# Editing a nanobody against the mechanosensitive channel MscS

The target is the mechanosensitive ion channel protein MscS from Synechococcales.

Target sequence: MFVIVGTIGINPTVFGLITGGLSVGIGLGLKEIISNFVSGIWLLMEGSTKPGDVINLNLLDSSSEAFQIAKITECGLRAVTVTNAGDHSERIIPNNLFFTNQITTYTKNHNIIARKSYFGVSYGSDPNLVIKLITDVVTSHPEVLSDPAPSTMFIAYGDSSLDFYVKFFIQDVMGGIRLTSEVNLMIWQVLKDNSIEIPFPQRTLHIPGSVDIHTQTVQQNPST

Starting nanobody, numbered sequentially: QVQLVESGGGLVQAGDSLRLSCAASGLTFSNYIVGWFRQAPGREREFVASISQSDVPYYGTDSVKGRFAISRDNAKNTMYLQMNSLKPEDTAVYYCAAGNPGGRFRDAQYWGQGTQVTVSS

Predicted complex (target, then binder):
């Protein structure tokens, strides 16, 4: 090829510069197409992303508000199609985003996920009793794993309540909201059955100045 | 060798009551979460009720709540399911189940052979 170019009088240095410049221009223009194609091949070869897998969209989509759990429905040549669990929307995500970003998967090596349920009880409550009761009842839920075992933590002295969470593990990542709701109902029922109060916001009123409040105590027998 | 044996099933009319029993040998019920599942013909096995090691019950469906009561007698190593106000839809084979070390209670390690409950309309 260079012999033919030199034979017709074209300067080989100029030909090299033109060919090199054109190759760089074409390479830069096709960058994303090639990147998605190569990433798609690597994803197929690794088997790390396949139809049926459940992933978190947070790092692929900067929207942090809702619909973060999605199921992969199709792995194509340039892009992956997912269906969002919350709104059934379908998203087409370029393959190179899966290759170049951190991906949270719930189904790669196991399908176990932790969930937390938060609750508060009145300051008059016994936190050791609360921990024991809540841990025990959550363990009895048929969808909650016994290993890793559920754990209940007293996490703070809140403004009006002693604050806790219970952490439990489930295998149904797509049903996590429903299972968490069922656990919240168990907590409510157990607290109710054991006369443990869930308090309203508590206020202490300080009334400066002269306000006459008449209360009846033991010494002020109303014998009326 | 672990055995769970259900008893107390049978044929009853709608509105009647039954009490199922599950006796265990080879394990101590007080160390396990224990409970009941049921399976009607052609349907998946359904969770009915469970009772924790601290005798805290949990019931699976709203139709079961208020009608069924689960209890346990640790001295006799026996679990009971009191079924009141029975309906034809409660017709199923009822299974006793105990624990699952490392898994869900739905995938319990020990199961009984089942007892048939039939509720006629």

Every structure and effect on binding described here comes from computation, not experiment.

## Mutant 1: F105Y

Relative to the starting design, our first reference, F105Y makes the predicted interaction weaker. F105, in the binder's CDR3, rests against target P142, and their backbones share a hydrogen bond. Tyrosine adds only a hydroxyl, yet the mutant cannot be placed reliably on the target. The site may be ill suited to a polar ring tip.

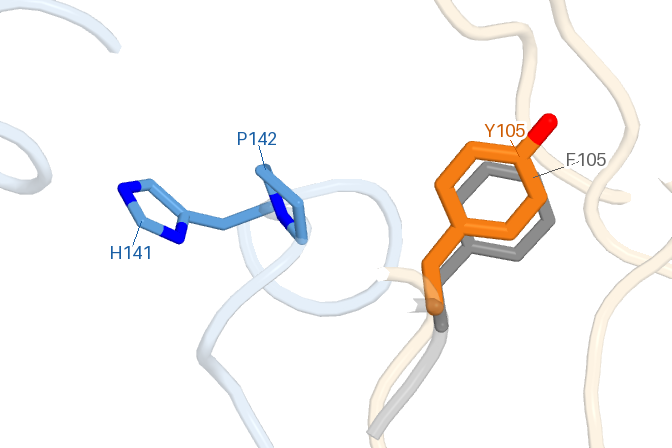
F105Y beside target H141 and P142, with the old side chain gray, the new one orange and target residues blue. These views use one predicted model apiece and draw its polar contacts as dashes; the text goes by what most predictions agree on, which may be fewer bonds.

## Mutant 2: N100D/G103D

We try N100D/G103D, and modelled binding drops sharply. Both CDR3 residues hydrogen-bond to target S146 through their backbones in the reference, whereas the mutant has no dependable binding geometry. Added negative charge may be unwelcome near target D147, but the effects of the two edits cannot be separated.

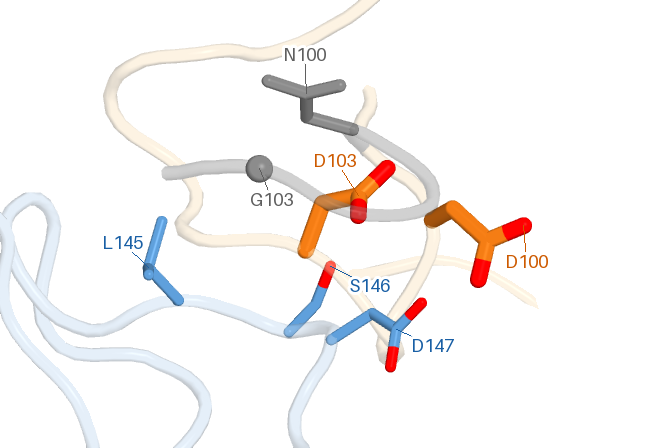
N100D/G103D laid onto the reference pose, with target L145, S146 and D147.

## Mutant 3: G103F

With G103F, the binder's predicted hold loosens greatly. G103 brings the CDR3 backbone within hydrogen-bonding reach of target S146; with phenylalanine, the docking becomes uncertain. Glycine allows close approaches and unusual backbone angles, and a bulky ring could interfere with either.

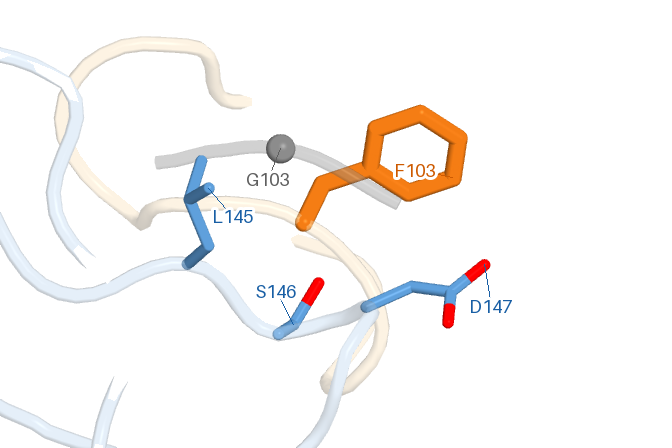
G103F laid onto the reference pose, with target L145, S146 and D147.

## Mutant 4: R104E

R104E makes the computed interaction far weaker than the reference's. In CDR3, R104 forms a salt bridge with target E143, lies against L145 and hydrogen-bonds to Q171. No trustworthy arrangement emerges for the mutant, plausibly because glutamate turns the attraction to E143 into repulsion.

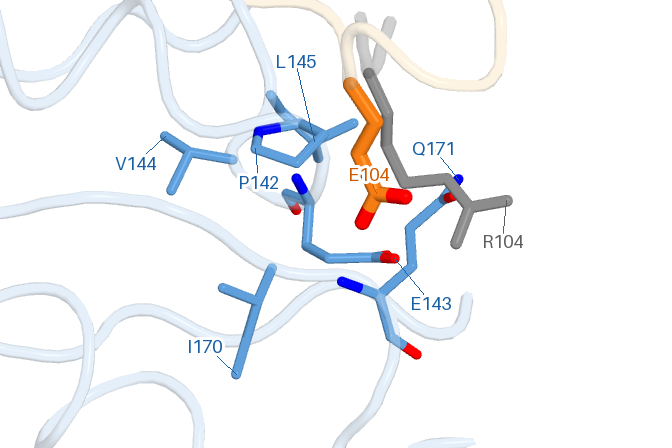
R104E superimposed on the reference pose, with target E143, L145 and Q171.

## Mutant 5: P101S

On trying P101S, we find that predicted binding rises. Proline and serine alike only graze target S146 from this CDR3 position, so their contacts do not explain the gain. Removing proline's backbone constraint may let the loop settle more comfortably. This mutant becomes the reference.

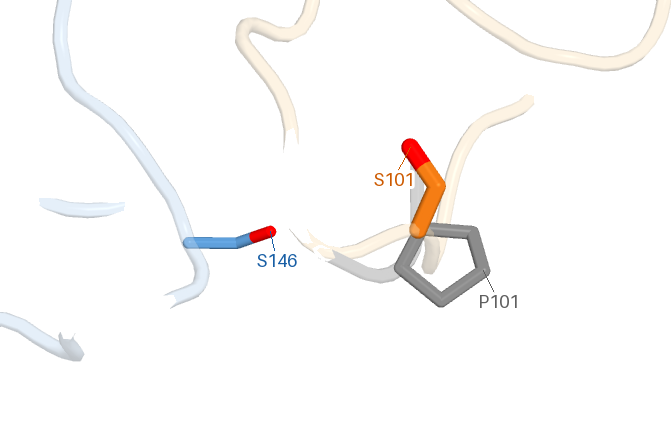
P101S beside target S146.

## Mutant 6: S52A/R106H

With S52A/R106H, the modelled hold loosens. In CDR2, A52 still touches target D136 but lacks the hydroxyl that hydrogen-bonded to it. In CDR3, H106 still hydrogen-bonds to the backbone of target P142, while arginine's salt bridge to E143 gives way to a hydrogen bond. Binder R104 also loses its bond to target Q171. Weaker charge pairing is a reasonable explanation, since histidine is mostly neutral, but neither edit is tested alone.

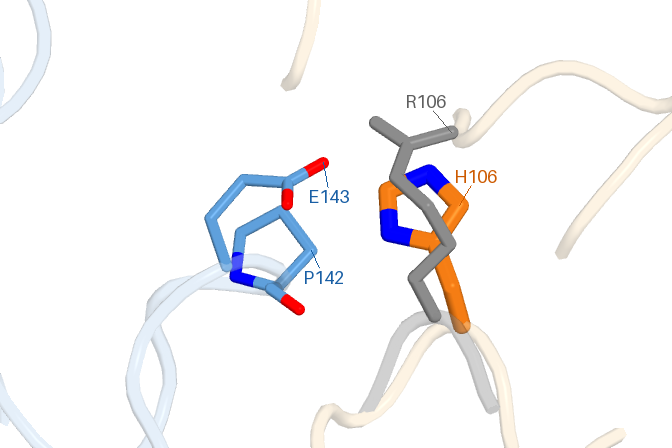
R106H beside target P142 and E143.

## Mutant 7: I33K/S50H

Relative to the reference, I33K/S50H makes the predicted interaction much weaker. I33 in CDR1 sits against target T139 and S140, and S50 in CDR2 hydrogen-bonds to the backbone of that same S140. The mutant's placement is unresolved. A long, charged lysine or a bulky histidine could each disrupt this close fit.

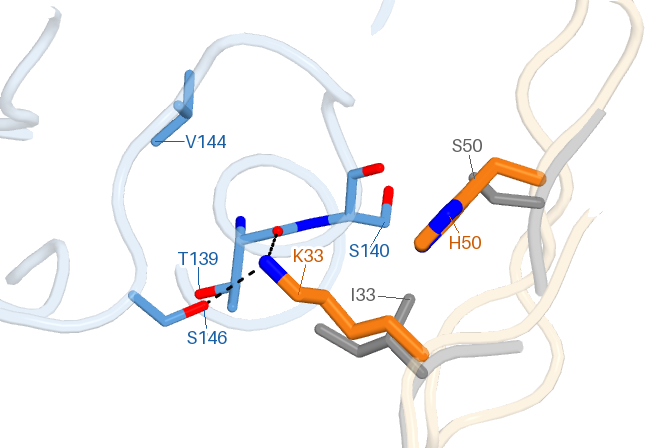
I33K/S50H with target T139, S140, V144 and S146.

## Mutant 8: G103R

We try G103R, and binding drops in the model. R103 keeps the backbone hydrogen bonds that glycine makes from CDR3 to target S146, so the contacts leave the loss unexplained. Together with the phenylalanine result, it suggests that a side chain here strains the loop, although flexible arginine may be easier to accommodate.

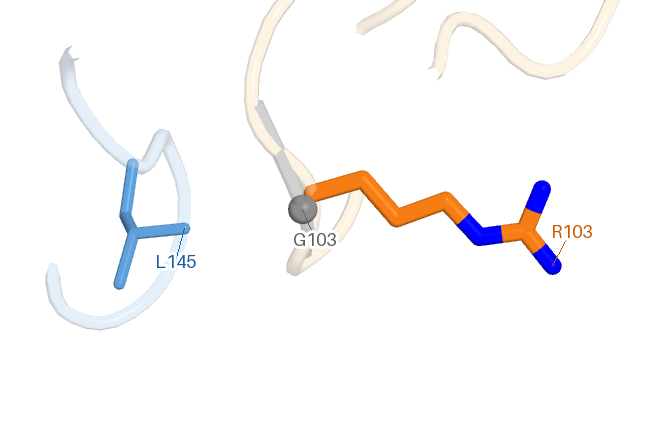
G103R beside target L145.

## Mutant 9: R104H

With R104H, the expected hold loosens greatly. Arginine reaches from CDR3 to target E143, L145 and Q171, but the histidine mutant finds no convincing fit. Charge reversal is thus unnecessary for a large loss: a shorter, mostly neutral side chain probably cannot sustain the salt bridge.

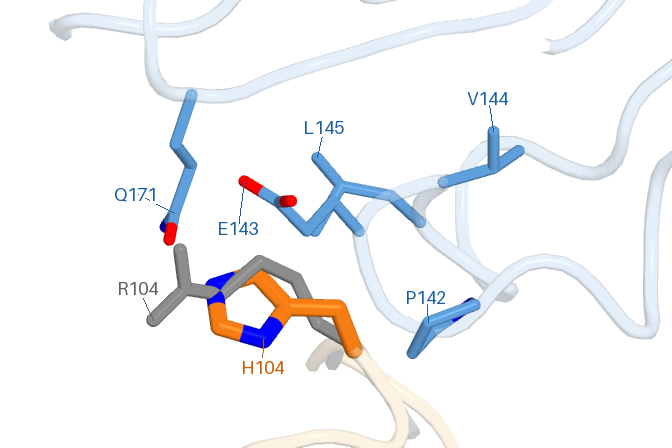
R104H with target E143, L145 and Q171.

## Mutant 10: G102A

G102A makes the computed interaction weaker than the reference's. In the current reference, G102 of CDR3 shares a backbone hydrogen bond with target D147. Alanine touches D147 but loses that bond, perhaps because its methyl group shifts the backbone out of position.

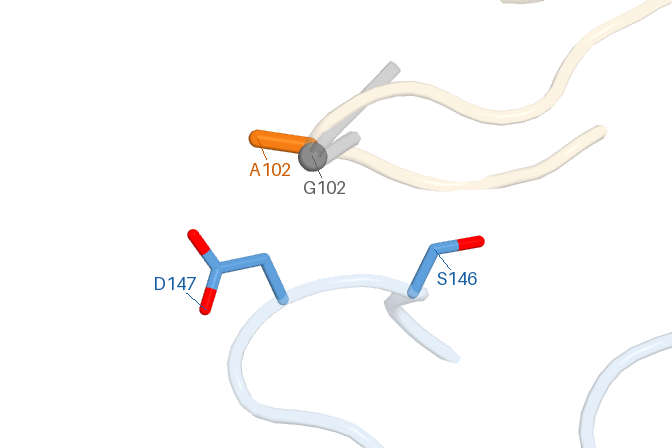
G102A beside target S146 and D147.

## Mutant 11: V56S

When we try V56S, modelled binding rises. Serine keeps this CDR2 position's contact with target V137. Nearby, binder S54 comes to rest against target D136, while binder S52 loses its hydrogen bond to it. These shifts give no clear explanation, though the site may prefer a polar side chain to branched, hydrophobic valine. V56S joins P101S in the reference.

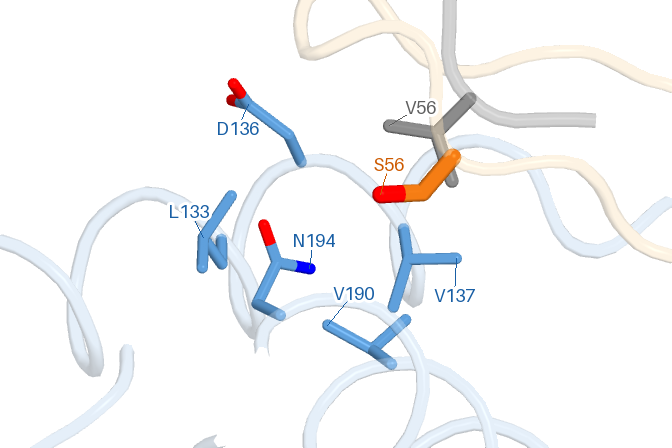
V56S with target L133, D136, V137, V190 and N194.

## Mutant 12: S50D/R104Q

With S50D/R104Q, the predicted hold loosens greatly. In the reference, S50 of CDR2 bonds to the backbone of target S140, and R104 of CDR3 pairs with target E143. The mutant has no well-defined bound position. Aspartate lacks serine's donor hydroxyl and glutamine lacks arginine's charge, so either edit could be responsible.

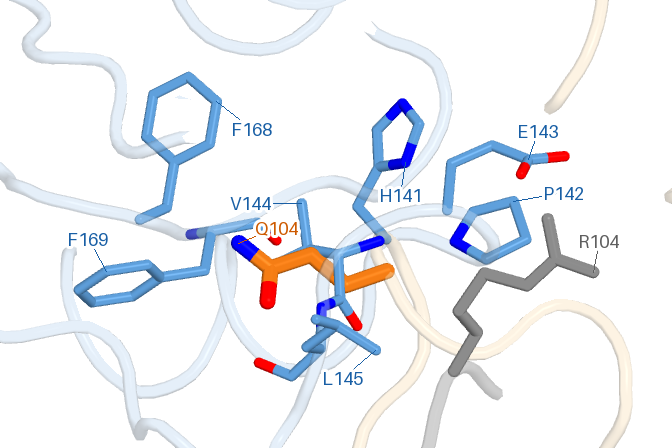
R104Q laid onto the reference pose, with target H141 through L145, F168 and F169.

## Mutant 13: R104S

Relative to the reference, R104S makes the modelled interaction far weaker. The CDR3 arginine lies along target E143 and L145 and forms its salt bridge with the former; with serine, the complex cannot be predicted reliably. As with glutamate and histidine, the likely cause is lost reach and positive charge.

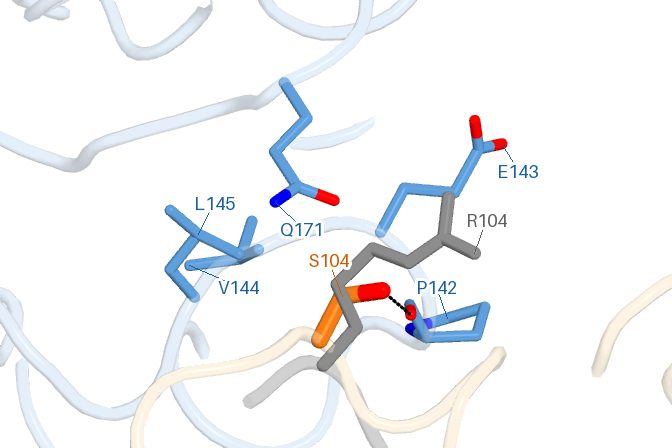
R104S with target E143, L145 and Q171.

## Mutant 14: I33V/S56D

We try I33V/S56D, and predicted binding rises. In CDR1, the smaller V33 preserves the contacts with target T139 and S140. In CDR2, D56 exchanges contact with target V137 for contact with V190 and a hydrogen bond to N194. That bond may outweigh the nearby like charge of target D193, but the gain cannot be assigned to either edit alone. Both enter the reference, alongside P101S.

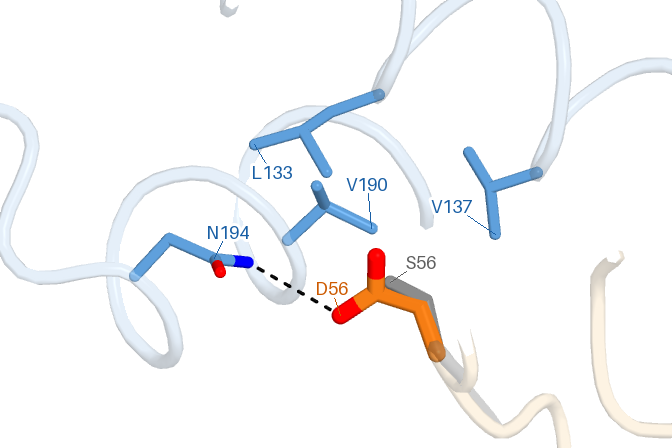
S56D with target L133, V137, V190 and N194.

## Mutant 15: S52T/Q53S

With S52T/Q53S, the computed hold loosens greatly. In CDR2, S52 nestles against target D136 and V137, while Q53 only brushes D136. The mutant's geometry is too uncertain to read. Threonine's extra methyl may crowd the target helix, although an effect of Q53S on the loop is also possible.

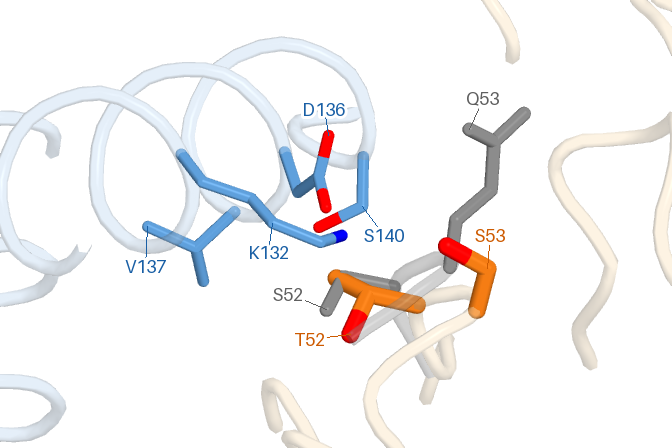
S52T/Q53S with target K132, D136, V137 and S140.

## Mutant 16: R104S

Applied to the updated reference, R104S again makes the predicted interaction far weaker. The CDR3 arginine now engages only target E143, yet replacing it still leaves no credible docking. This points to the salt bridge as its main contribution.

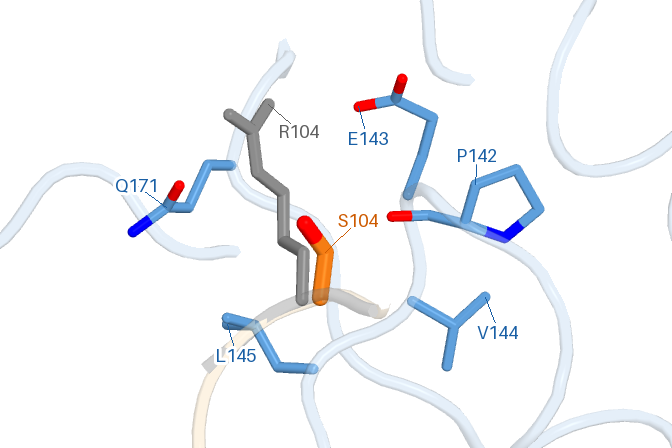
R104S laid onto the reference pose, with target E143, L145 and Q171.

## What the target wants from a binder

The best design is mutant 14. It carries I33V/V56D/P101S relative to the start and is predicted to bind far more strongly, with a confidently modelled interface.

Final sequence: QVQLVESGGGLVQAGDSLRLSCAASGLTFSNYVVGWFRQAPGREREFVASISQSDDPYYGTDSVKGRFAISRDNAKNTMYLQMNSLKPEDTAVYYCAAGNSGGRFRDAQYWGQGTQVTVSS

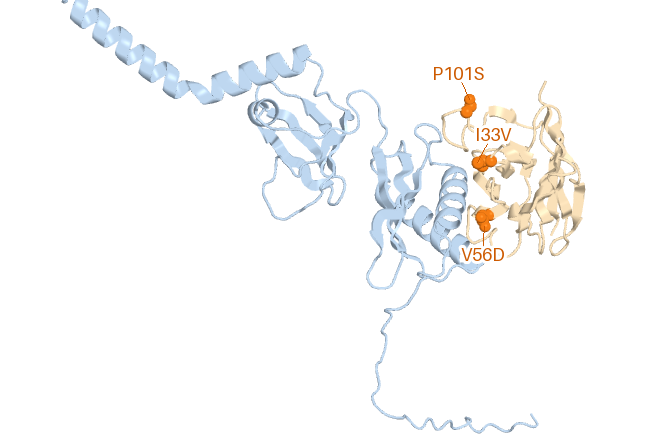
The final complex, with the target pale blue, the binder pale orange and the side chains from I33V/V56D/P101S as orange spheres.

The predictions favor a CDR3 that closely follows the target loop from P142 to S146. Binder R104 and R106 supply long, positive side chains for target E143, with the evidence strongest for R104. Glycine is preferred at binder positions 102 and 103, whose backbones bond to target S146. Phenylalanine fares better than tyrosine at 105, and serine better than proline at 101.

Against the target helices, the predictions favor compact binder residues: a modest hydrophobic side chain at 33, serines at 50 and 52, and a small polar residue at 56, where aspartate reaches target N194. The evidence at 33, 50 and 52 comes only from paired edits. Binder F47 and Y58 lie against target P142, while binder S54 and K65 hydrogen-bond to target D136 and Q189, respectively; alternatives at these positions are untested.

The predictions argue against removing positive charge near target E143, adding side chains to the CDR3 glycines and, more tentatively, enlarging the binder residues that face target D136 through S140.